# Nanobody substitutions against an Activator of Hsp90 ATPase homologue domain

The target is Activator of Hsp90 ATPase homologue 1/2-like C-terminal domain-containing protein.

Target sequence: MESLFSHLAPDSEPQPEQSGELDPVVCTVVVPSPVAHAFMGFTDHPHLWWPMEDHSVYGAGSHVEFEENLILETADDGRTSIRGTIDDWQPPLSFHASWYLGSTAMWSTELRLAFRAVDGGTEVRLVHDGWEGAEHPAQTRANYAADWPGVLERYVRFMGGASE

Starting nanobody, numbered sequentially along the chain: QWQLVESGGGLVQAGGSLRLSCTASGFTFSDLNLGWYRQTAGNEREWVAFILLVGNTSYADSVKGRFTISRDNAKNTVYLQMNSLKPEDTAVYYCAAAYPGGRRRGRGPREYWGQGTPVTVSS

All structures and outcomes here are computed predictions, and none has been checked by experiment.

## Side chains of CDR2 and CDR3

Q: Does L52E compromise recognition of the target?

A: Yes, predicted recognition is worse than for the starting design, our baseline. Binder L52, in CDR2, rests against the ring of target Y100. With glutamate there, the binder cannot be placed reliably. A charged group is probably a poor substitute for leucine against an aromatic surface. L52 stays.

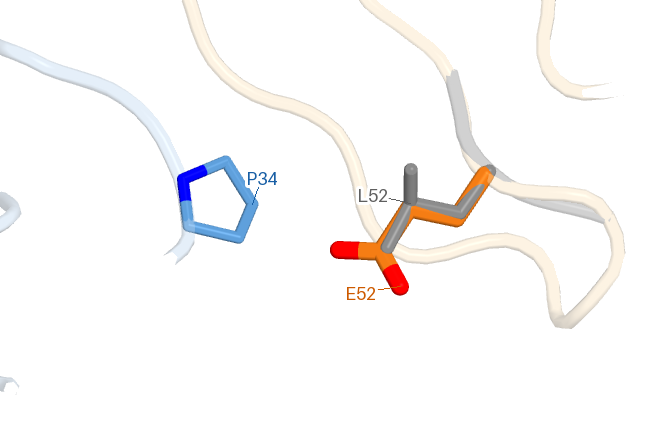
L52E with target P34, the old binder laid onto the new pose, showing the old side chain in gray, the new in orange and the target residue in blue. Dashes in these pictures mark polar contacts in a single prediction; the text goes by what most predictions agree on, which may be fewer bonds.

Q: Should I expect E111Q to leave binding intact, or change it?

A: Expect it to stay about the same. Binder E111, in CDR3, lies against target W107. Glutamine keeps the shape and drops the charge, so the charge may matter little, although the variant's pose is uncertain. The baseline keeps E111.

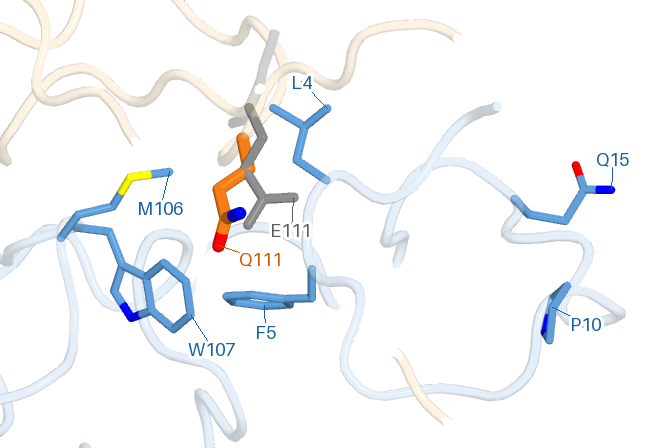
E111Q with target residues including M106 and W107.

Q: Please excuse the basic question, but what does F50Y do to affinity?

A: It leaves predicted affinity essentially alone. Binder F50, in CDR2, contacts target T104 and M106. Tyrosine retains the aromatic ring and might serve equally well, but no dependable structure confirms this. F50 is retained.

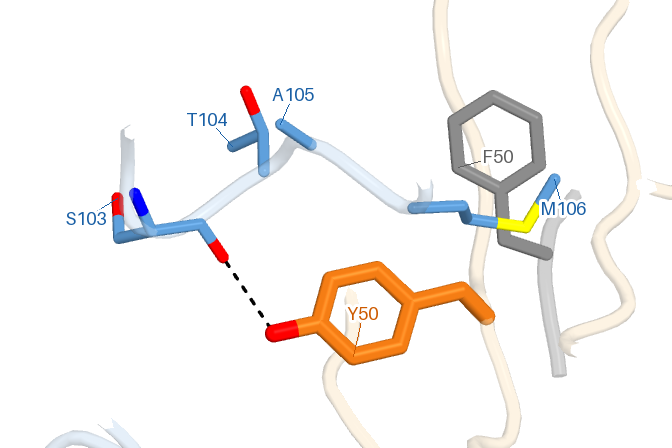
F50Y with target S103, T104, A105 and M106.

Q: Weaker or stronger: the binder with P109V?

A: Weaker, as modelled. Binder P109, in CDR3, has no consistent contact with the target, and the valine variant has no clear pose, so contacts do not explain the loss. Proline restricts the backbone and may help shape the loop. It stays.

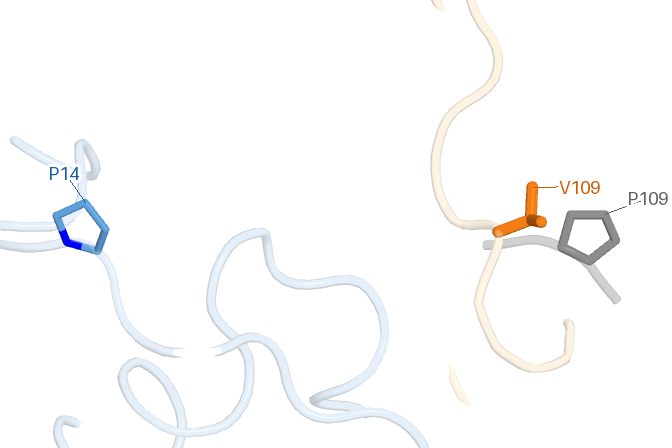
P109V with target P14.

## The base of CDR3 and neighboring CDR1

Q: Any binding benefit from A96S?

A: None. It is a predicted liability. Binder A96 only grazes target M106, and where serine would sit is uncertain. So slight a contact explains little, though a polar hydroxyl might disturb the nanobody's own packing at the loop base. The baseline is unchanged.

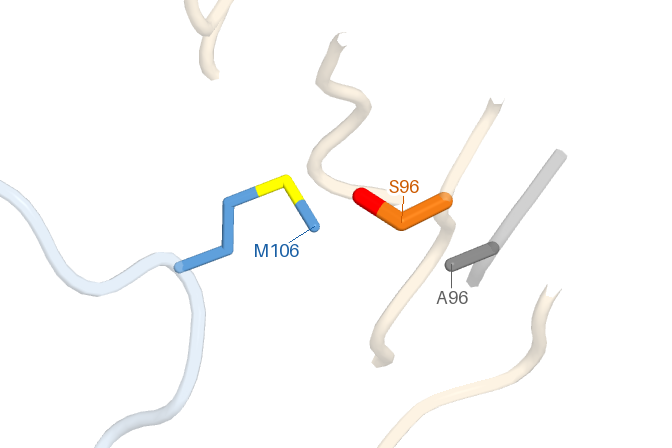
A96S with target M106.

Q: Does A97V compromise recognition of the target?

A: Yes, modelled recognition suffers. Like its neighbor, binder A97 makes only glancing contact with target M106, and the variant yields no trustworthy complex. Valine's branched side chain could crowd the start of CDR3, but the contacts cannot settle that. A97 remains.

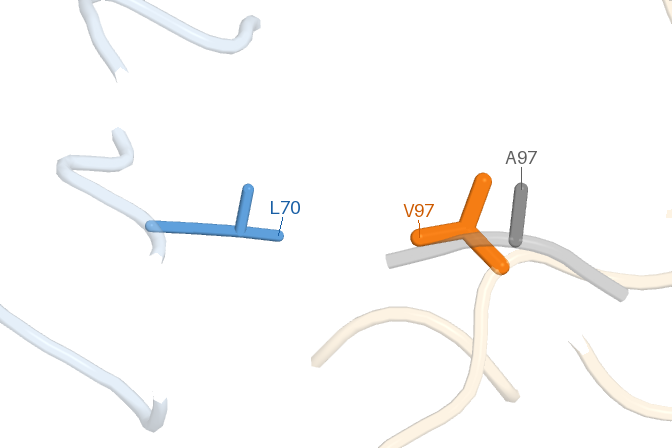
A97V with target L70, the old binder overlaid on the new pose.

Q: Should I expect N33W to leave binding intact, or change it?

A: Expect a change for the worse. Binder N33, in CDR1, hydrogen-bonds to target Y100 and to the backbone of target M106, and also leans on M106. The tryptophan variant's placement is unresolved. A bulky indole probably cannot reproduce the bonds of a compact amide, and the baseline keeps N33.

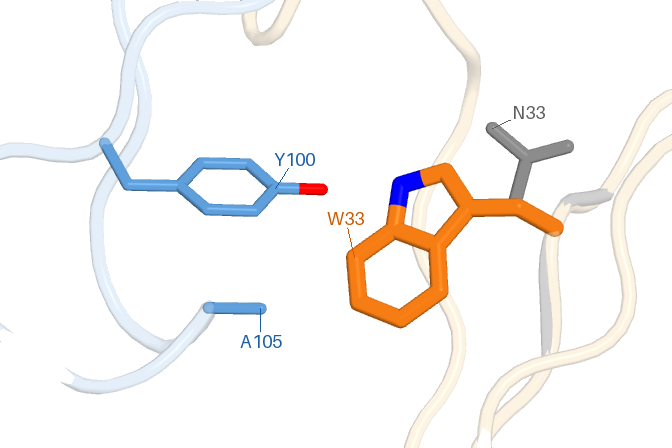
N33W with target Y100 and A105, the old binder overlaid on the new pose.

Q: What does A96L do to affinity for the target?

A: It reduces predicted affinity. Binder A96 hardly reaches target M106, and the leucine variant has no reliable pose to compare. Since polar serine and nonpolar leucine both fare worse, limited room is a likelier explanation than polarity alone. Alanine stays.

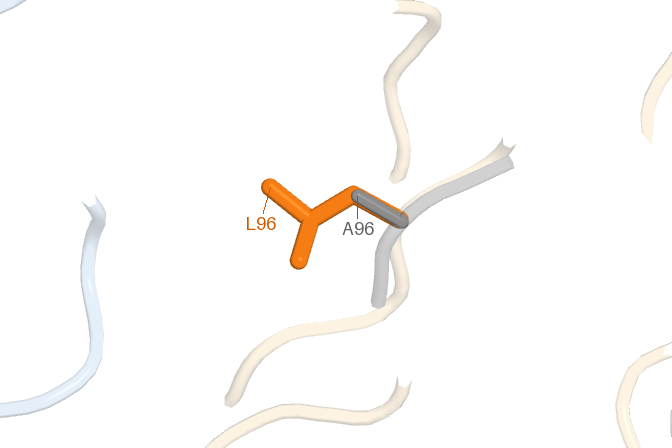
A96L, the old binder overlaid on the new pose, with no target residue near enough to draw.

## Hydrogen bonds from CDR3 and CDR1

Q: Weaker or stronger: the binder with G101L?

A: Weaker, by prediction. The backbone of binder G101 hydrogen-bonds to both the backbone and the side chain of target S108. With leucine, the complex is poorly defined. Having no side chain plausibly lets glycine bring CDR3 close enough for those bonds. G101 is kept.

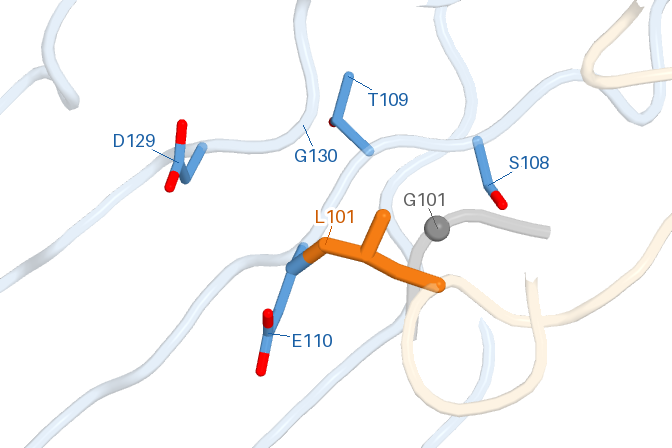
G101L with target S108, T109, E110, D129 and G130.

Q: Any binding benefit from G102P?

A: No, it is a computed liability. Binder G102 makes a backbone hydrogen bond to target S98, while the variant's contacts cannot be assigned. Proline lacks a backbone NH and cannot adopt many of glycine's conformations, and either difference could upset this stretch of CDR3. The baseline stands.

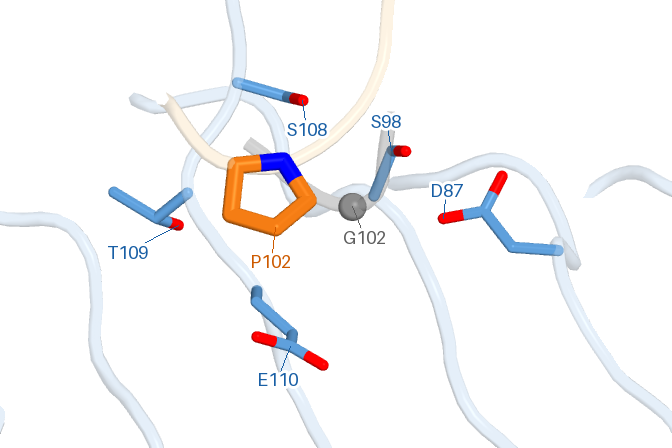
G102P with target D87, S98, S108, T109 and E110.

Q: Does N33A compromise recognition of the target?

A: Yes, recognition is predicted to decline. Alanine removes the amide through which binder N33 bonds to target Y100 and the M106 backbone, and no convincing pose emerges. A smaller and a larger replacement have now both lost ground, which suggests that the hydrogen bonding matters. N33 stays.

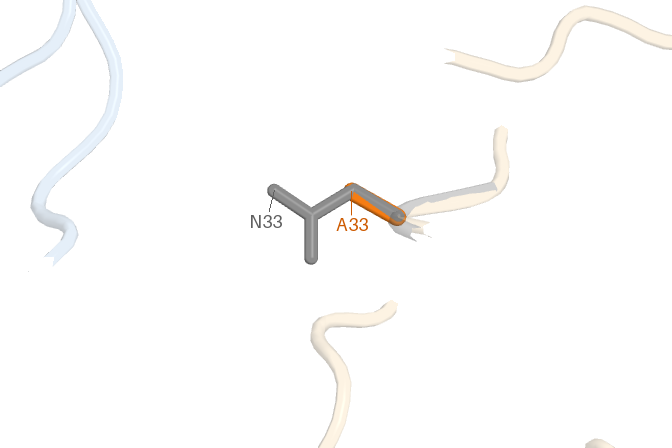
N33A, the old binder overlaid on the new pose, with no target residue within drawing distance.

## CDR1 and CDR2 against the target's strands and M106 loop

Q: Should I expect L53Y to leave binding intact, or change it?

A: Expect a change for the better. Binder L53, in CDR2, merely brushes target Y100. Y53 lies against target T85 and hydrogen-bonds to T85, D87 and the backbone of I86. Tyrosine seems to suit this partly polar strand because it offers both a ring for packing and a hydroxyl for bonding.

Elsewhere, the backbone of target S108 loses its bond to binder G101 and gains one from binder R104. L53Y joins the baseline.

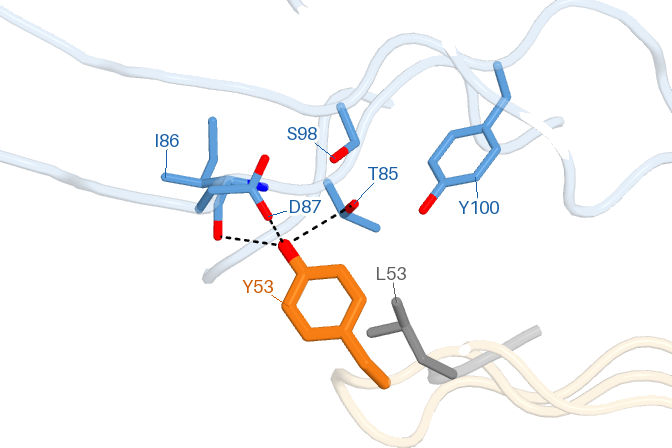
L53Y with target T85, I86, D87, S98 and Y100.

Q: Another basic question: what does G35F do to affinity?

A: It raises predicted affinity by a large margin. Binder G35, in CDR1, scarcely meets target M106, whereas F35 presses against both A105 and M106. The ring probably fills space that glycine leaves empty beside these nonpolar loop residues.

The surroundings adjust in this step. Binder Y37 gains contact with target M106, binder F50 with target I82, and binder P100 with target Y100. Binder N33 and F50 both stop packing against target M106, and N33 loses its bond to that backbone. The baseline now carries L53Y and G35F.

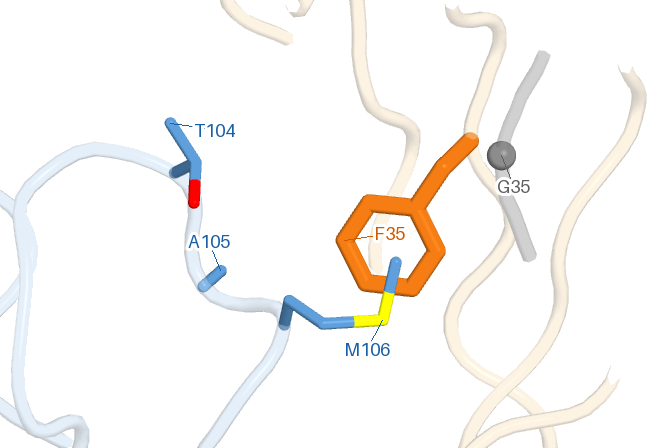
G35F with target T104, A105 and M106.

Q: Weaker or stronger: the binder with F50V?

A: Far weaker, as computed. In the current baseline, binder F50 spans target I82, T104 and A105. V50 contacts target L70 instead, and the binder moves on the target. Binder F35 trades target A105 for I82 and Y100, and binder N33 gains a hydrogen bond to target T85. Packing is lost between binder L52 and target I82, and between binder Y53 and target T85.

Given that tyrosine is tolerated in the starting design, this position appears to need the reach of an aromatic ring. F50 stays.

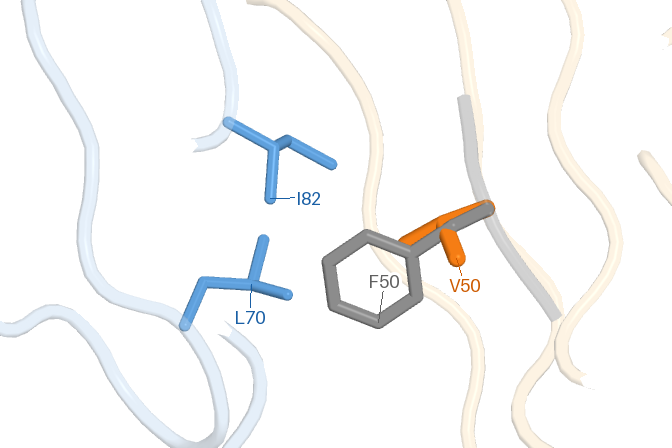
F50V with target L70 and I82, the old binder overlaid on the new pose.

Q: Any binding benefit from N56Y?

A: Yes, a predicted benefit. Binder N56, in CDR2, sits against target L70 in the baseline. Y56 keeps that contact, extends over target L72 and I82, and hydrogen-bonds to target T80. Its ring likely covers the hydrophobic patch better than an amide can, while its hydroxyl suits the polar edge. Binder L52 also picks up contact with target Y100, and binder V54 with target T85. The substitution is carried forward.

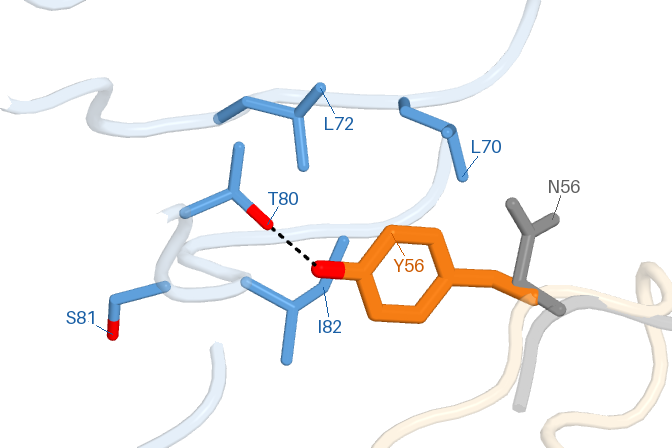
N56Y with target L70, L72, T80, S81 and I82.

## The whole interface

The top-ranked variant combines G35F, L53Y and N56Y. It is predicted to bind far better than the starting design, and its interface is modelled with confidence.

Its sequence: QWQLVESGGGLVQAGGSLRLSCTASGFTFSDLNLFWYRQTAGNEREWVAFILYVGYTSYADSVKGRFTISRDNAKNTVYLQMNSLKPEDTAVYYCAAAYPGGRRRGRGPREYWGQGTPVTVSS

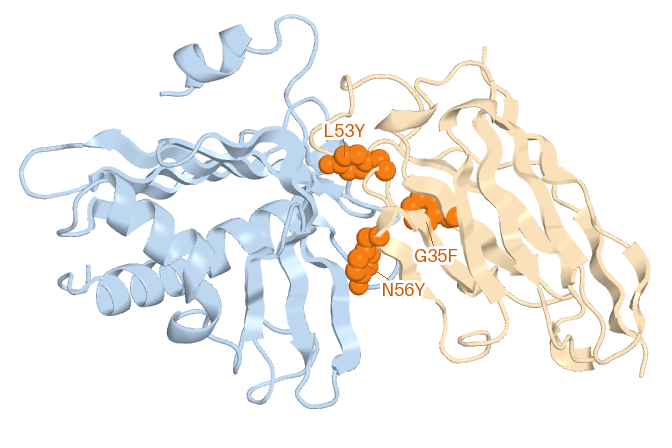
The whole final complex, with the target pale blue, the binder pale orange and the side chains that differ from the start as orange spheres.

The predictions favor aromatic side chains against the target's nonpolar patches. Binder F35 covers target A105 and M106, with framework Y37 and W113 also meeting M106, while binder F50 bridges target I82, T104 and A105. Where packing surfaces adjoin polar groups, tyrosine is favored: binder Y53 at target T85 and D87, and binder Y56 at target L70, L72, I82 and T80.

They also favor keeping the binder's hydrophobic L52 and hydrogen-bonding N33 beside target Y100, and its glycines at 101 and 102, whose backbones bond to target S108 and S98. Binder R103 forms a salt bridge with target D87, and binder R104 and R110 hydrogen-bond to target S108 and A134 respectively, though no step tests these arginines.

The changes to avoid, according to the predictions, are a negative charge at binder position 52, loss of the ring at 50 or the amide at 33, and bulk or rigidity at 101 and 102. Binder A96, A97 and P109 are also best preserved: they have little contact with the target, yet each substitution tried there lowers predicted binding.